# Fitting a helical minibinder to Csm2

The site on Csm2, a CRISPR system Cms protein from Mediterraneibacter, mixes aromatic rings and small nonpolar side chains with lysines, arginines and glutamates. A binder has to cover the greasy surface without stripping water from charges it cannot pair. All structures and binding effects described here are computed, not measured.

Target sequence: MKLTEETYINLAEKVINELSRSKKIVRGREQPIKLITTSKIRNLLAIMMDIKNDILESGTETLTPELAGRIQYLKVRMIYEAGRDESVKEFLRISQLIGCVDKSGTSRKNYLLITRYMEALVAFRKFRGDDE

Starting binder, 67 residues: SAADEAVLAAFEENIENLEETIEFLEKRKESGEMPPEIAEELIEMAGKNKAQLEAQKERFIERIESQ

Mutations are always in the binder, and each design is built on the best design so far.

## 1. F11→Y and I38→E

F11, in helix 1, grazes target L56 and R108, while I38, in helix 2, rests on target F124 and F127. With both mutations included, the binder is predicted to fall far short of the starting design.

No reliable binding pose emerges. A carboxylate facing two phenyl rings is a plausible cause, though this design cannot separate the two changes.

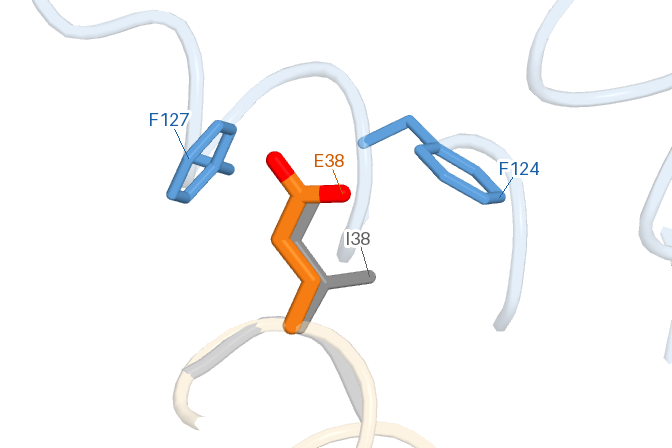
I38→E overlaid on the earlier pose near target F124 and F127, with the old side chain gray, the new one orange and target residues blue. Here and below, any dashes link polar atoms that lie close in one sampled model; the text counts only contacts that most of the models share.

## 2. Q56→M

Binder Q56, in helix 2, lies against target L56 and hydrogen-bonds to target E57. In the presence of Q56→M, predicted binding is greatly diminished.

The binder's placement becomes uncertain. Methionine has no side-chain hydrogen-bond donor, so it may suit this partly polar spot poorly.

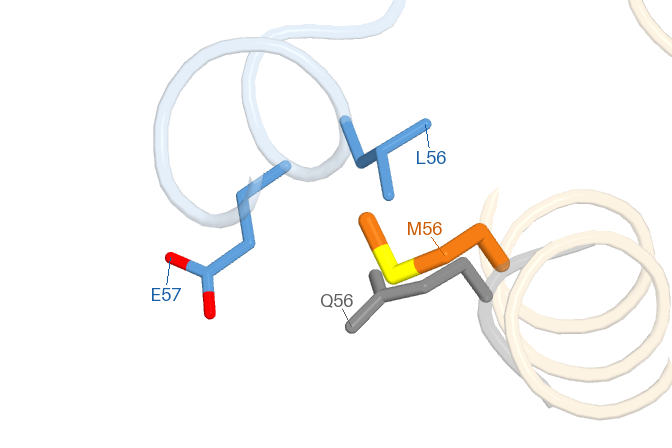
Q56→M beside target L56 and E57.

## 3. V7→G

V7, in helix 1, presses on G59 in a target loop. With V7→G, the modelled complex seems far more tightly bound, and the mutation is carried forward.

G7 makes no lasting contact with the target. Removing the branched side chain may let the helix settle beside the loop, but the contacts alone do not explain the gain.

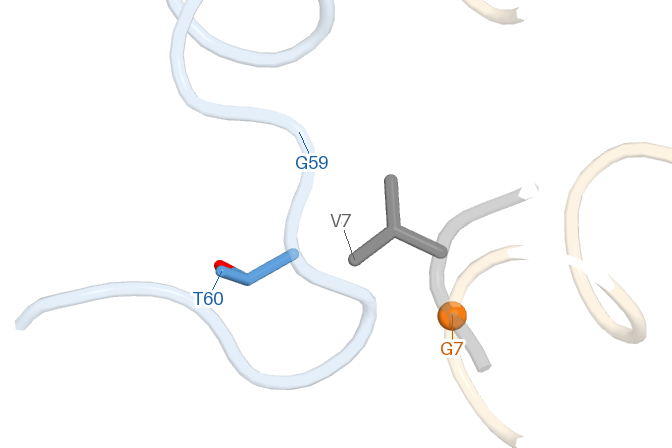
V7→G beside target G59 and T60.

## 4. A10→I

A10, in helix 1, only brushes target E61 and R108. Predicted binding by the A10→I variant trails far behind that of the best design so far.

I10 meets target T60 and E61. Binder R63 gains a hydrogen bond to the target E57 backbone, while binder Q52 loses one to target K52. The added bulk may shift the binder unfavorably in this sequence context.

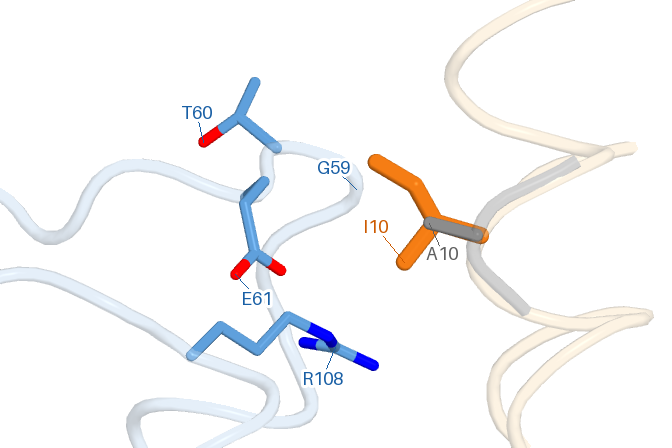
A10→I among target G59, T60, E61 and R108.

## 5. I38→L and Q56→E

I38 covers target F124 and F127, and binder Q56 leans on target L56. The computed verdict on the pair is that it destabilizes binding.

L38 keeps both rings and adds target A123, and E56 stays on target L56. Packing grows elsewhere, although binder E37 leaves target F127. A new negative charge near target E57 could be the cost, but either mutation may be responsible.

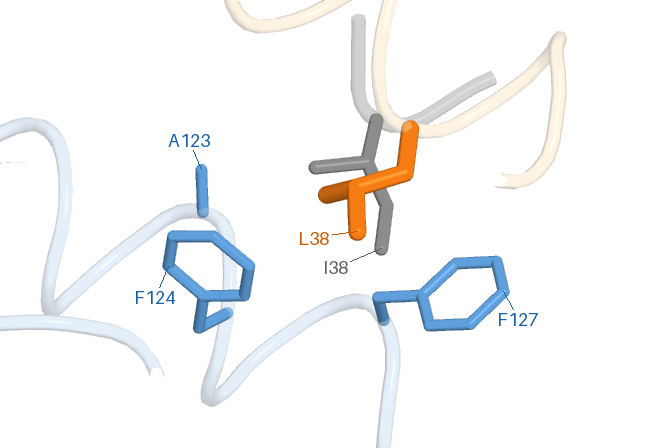
I38→L with target A123, F124 and F127.

## 6. E13→D and E41→H

E13, in helix 1, forms a salt bridge with target K109. E41, in helix 2, forms another with target K126 and touches target A123. Together, the mutations are predicted to strongly disfavor binding.

D13 preserves its bridge, whereas H41 sits on target A123 and F127 without one. Losing the K126 pairing is the likelier cause, since histidine is mostly uncharged.

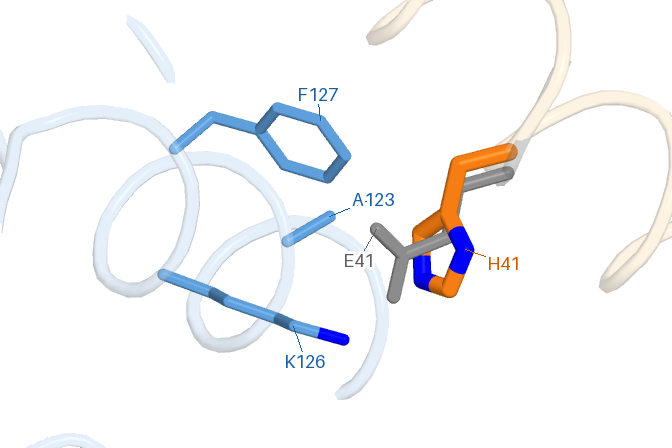
E41→H with target A123, K126 and F127.

## 7. R63→F

R63, late in helix 2, skims target E57, S58 and G59. As long as R63→F is included, the binder is expected to underperform the best design so far by a wide margin.

The complex has no well-defined arrangement. A phenyl ring probably offers little to an acidic side chain and exposed loop backbone.

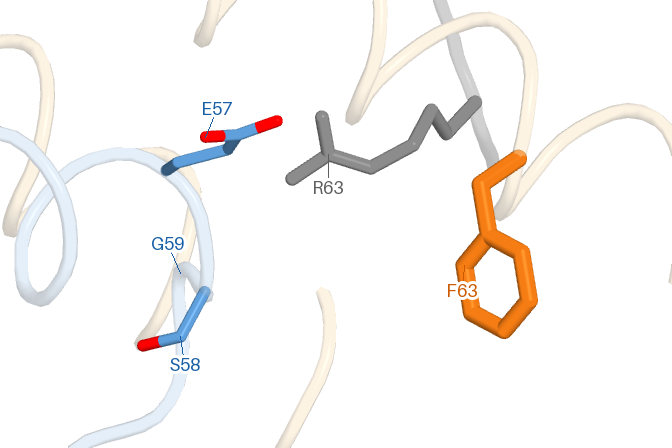
R63→F near target E57, S58 and G59.

## 8. N49→E

Binder N49, in helix 2, hydrogen-bonds to target K52 and E119 and lies against target R116. In the presence of N49→E, modelled binding appears diminished.

E49 forms salt bridges with target K52 and R116 but sits close to the like-charged E119. Binder L42 also loses target F124, and binder Q52 its bond to target K52. An amide, which both donates and accepts hydrogen bonds, seems better suited to this mixed cluster.

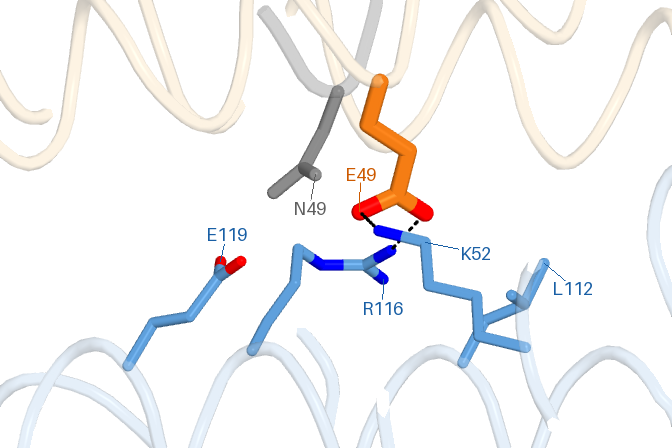
N49→E among target K52, L112, R116 and E119.

## 9. L42→M and M45→E

In helix 2, L42 nestles against target A120, A123 and F124, and M45 lies along target E119. With both mutations, the predicted complex seems far more loosely bound.

No dependable pose is found. E45 may repel target E119, and the more flexible M42 may fit less snugly, but neither effect is isolated.

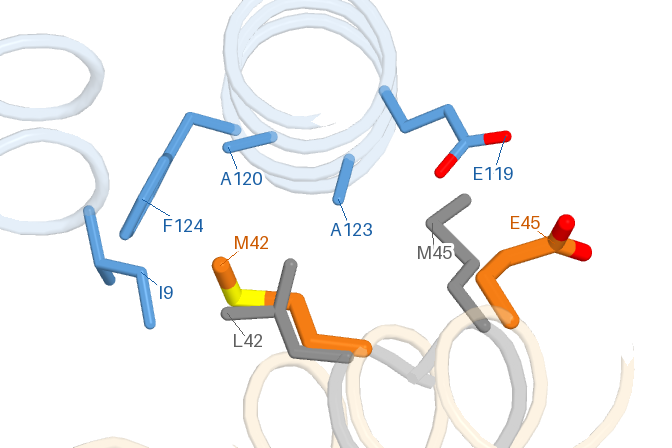
L42→M and M45→E with target I9, E119, A120, A123 and F124.

## 10. L42→V

Here L42, the partner of target A120, A123 and F124, changes alone. Computed binding by the L42→V variant falls far below that of the best design so far.

New contacts cannot be assigned with confidence. Valine is shorter and less favorable in a helix, so being nonpolar is apparently not enough.

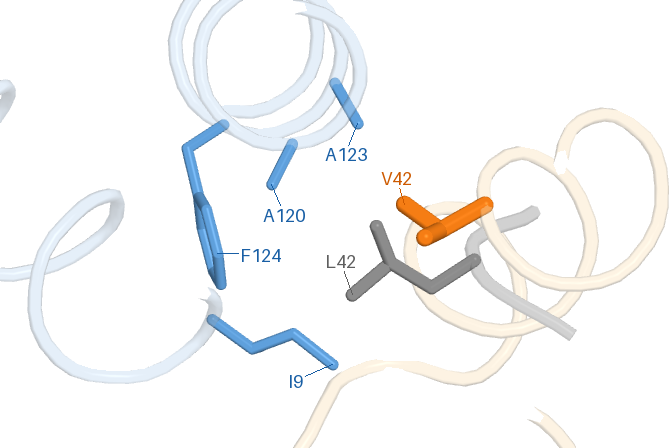
L42→V facing target I9, A120, A123 and F124.

## 11. L42→N

The same leucine, on target A120, A123 and F124, becomes an amide of similar shape. The predicted verdict on L42→N is strongly destabilizing for binding.

Again the pose is unresolved. Asparagine would probably shed water without finding hydrogen-bond partners. Taken with valine, this suggests that position 42 needs both reach and hydrophobicity.

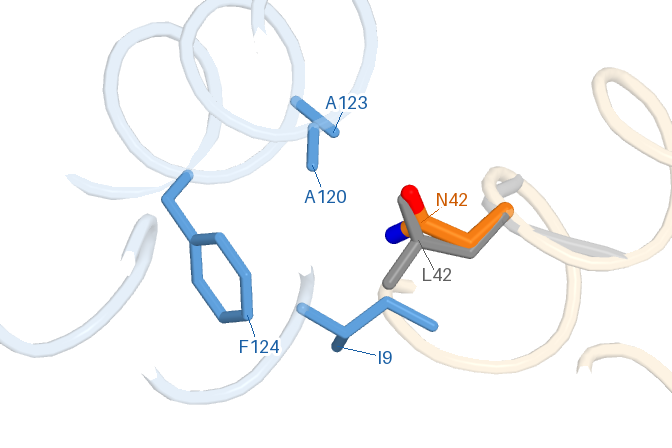
L42→N overlaid on the earlier pose, with target I9, A120, A123 and F124.

## 12. E37→V and N49→Y

E37, early in helix 2, touches target F127, while binder N49 links target K52 and E119 and contacts R116. These interface mutations are predicted to disfavor binding heavily.

The binder finds no convincing placement. Tyrosine may be too large for asparagine's polar niche, although V37 could also contribute.

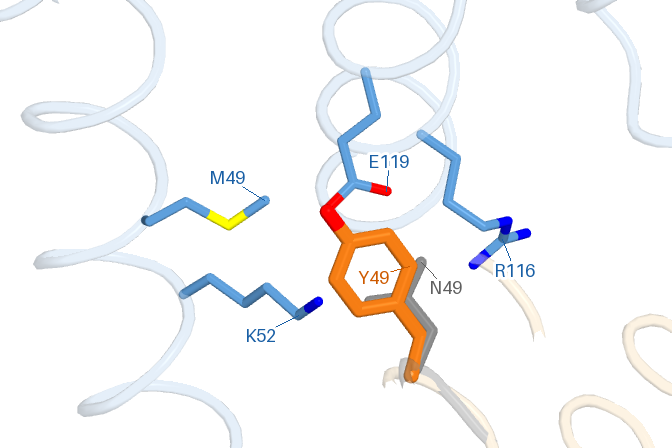
N49→Y overlaid on the earlier pose, with target M49, K52, R116 and E119.

## 13. E13→K and E37→D

E13 pairs with target K109, and E37 rests on target F127. Carrying both mutations, the binder is expected to do far worse than the best design so far.

D37 still reaches the ring, but K13 holds no steady contact. The charge reversal probably matters more, as it replaces attraction to target K109 with repulsion.

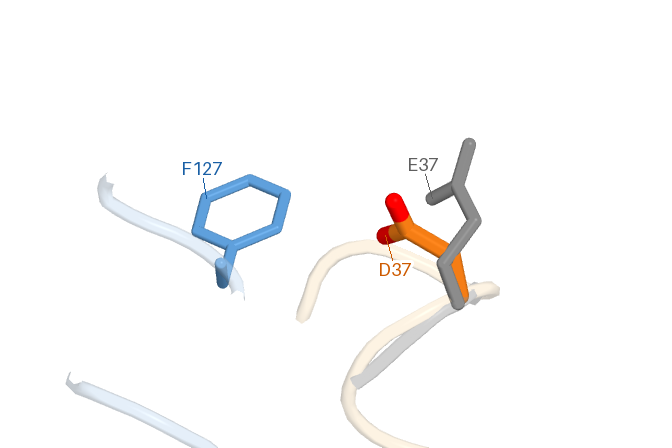
E37→D beside target F127.

## 14. L18→R and I38→L

L18, in helix 1, contacts target R116, and I38 contacts target F124 and F127. With these mutations present, computed binding appears sharply diminished.

No trustworthy pose results. Arginine facing arginine is a likely penalty, but L38, also present in design 5, cannot be cleared.

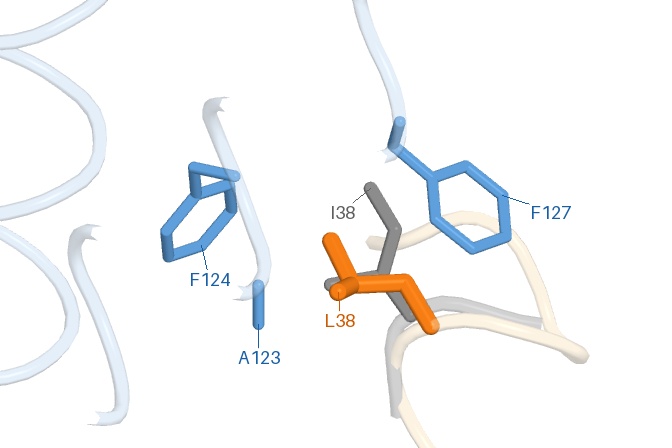
I38→L overlaid on the earlier pose, with target A123, F124 and F127.

## 15. N14→D and I38→V

N14, in helix 1, lightly touches target R108, K109 and L112, while I38 sits on target F124 and F127. With this pair, the modelled complex seems more tightly bound, and both mutations are carried forward alongside G7.

D14 forms a salt bridge with target R108, and V38 retains both rings. Binder A10, L53 and F60 gain contacts with target R108, L56 and G59 respectively, while binder L42 loses target F124. The new charge pair is an appealing explanation, but neither mutation is tested alone.

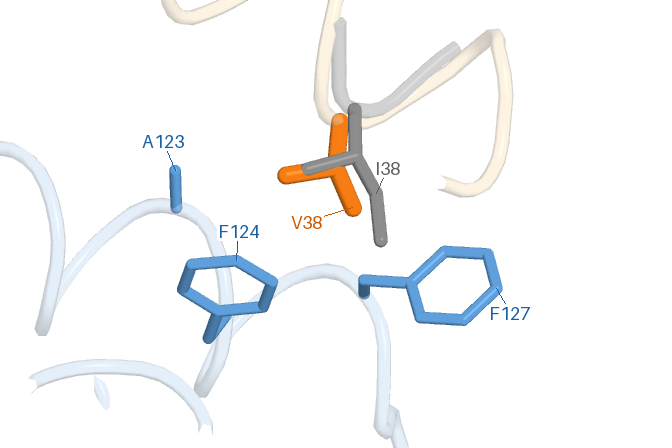
I38→V with target A123, F124 and F127.

## 16. A10→I and F24→W

In helix 1, A10 now rests on target R108, and F24 on target I9. Predicted binding by this variant surpasses that of the best design so far, and both mutations are kept.

I10 contacts target E61 and R108, and the broader W24 ring spans target I9 and N10. Binder F11 gains target S58 as binder F60 leaves target G59. A10→I alone fares poorly in design 4, so either the mutations from design 15 help accommodate it or W24 outweighs its cost.

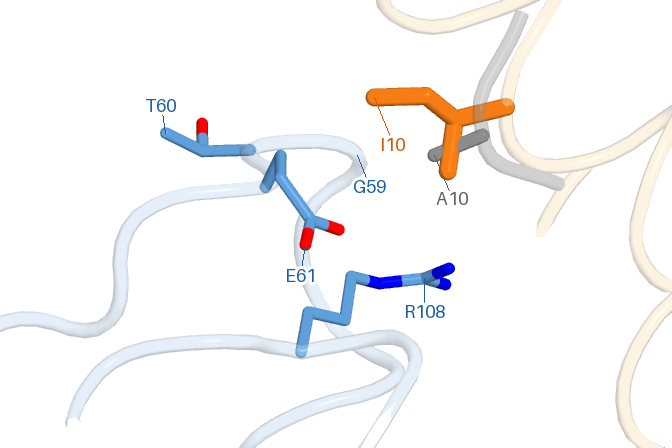
A10→I with target G59, T60, E61 and R108.

## 17. F11→Y

F11 now lies against target S58 and G59. F11→Y has a roughly neutral influence on predicted binding and is not kept.

Y11 preserves that packing and hydrogen-bonds to the backbone of target L56 and S58. These bonds may only repay the cost of taking the hydroxyl out of water.

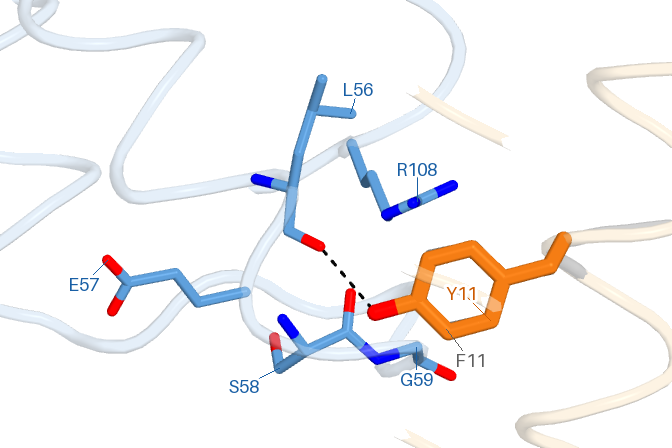
F11→Y among target L56, E57, S58, G59 and R108.

## What Csm2 wants from a binder

Design 16 is the best overall, combining V7→G, A10→I, N14→D, F24→W and I38→V. It is predicted to bind far better than the start, with a confidently modelled interface.

Final sequence: SAADEAGLAIFEEDIENLEETIEWLEKRKESGEMPPEVAEELIEMAGKNKAQLEAQKERFIERIESQ

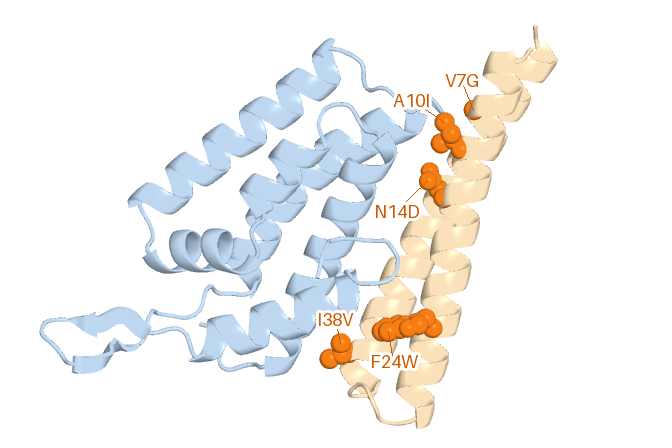
The final complex, with the target pale blue, the binder pale orange and side chains that differ from the start as orange spheres.

The predictions favor nonpolar cover for target A120, A123, F124 and F127, supplied by binder L42 and V38, with W24 over target I9. They favor acids at binder positions 13, 14 and 41, facing target K109, R108 and K126, and a neutral amide at 49 between target K52 and E119. Near the target loop, they favor glycine at 7, accept phenylalanine or tyrosine at 11, and tolerate isoleucine at 10 only in some contexts.

They disfavor a shorter or polar residue at 42, an acid at 49, and nonpolar replacements for binder Q56 or R63. Paired mutations also suggest avoiding charge against the aromatic patch and placing like charges face to face.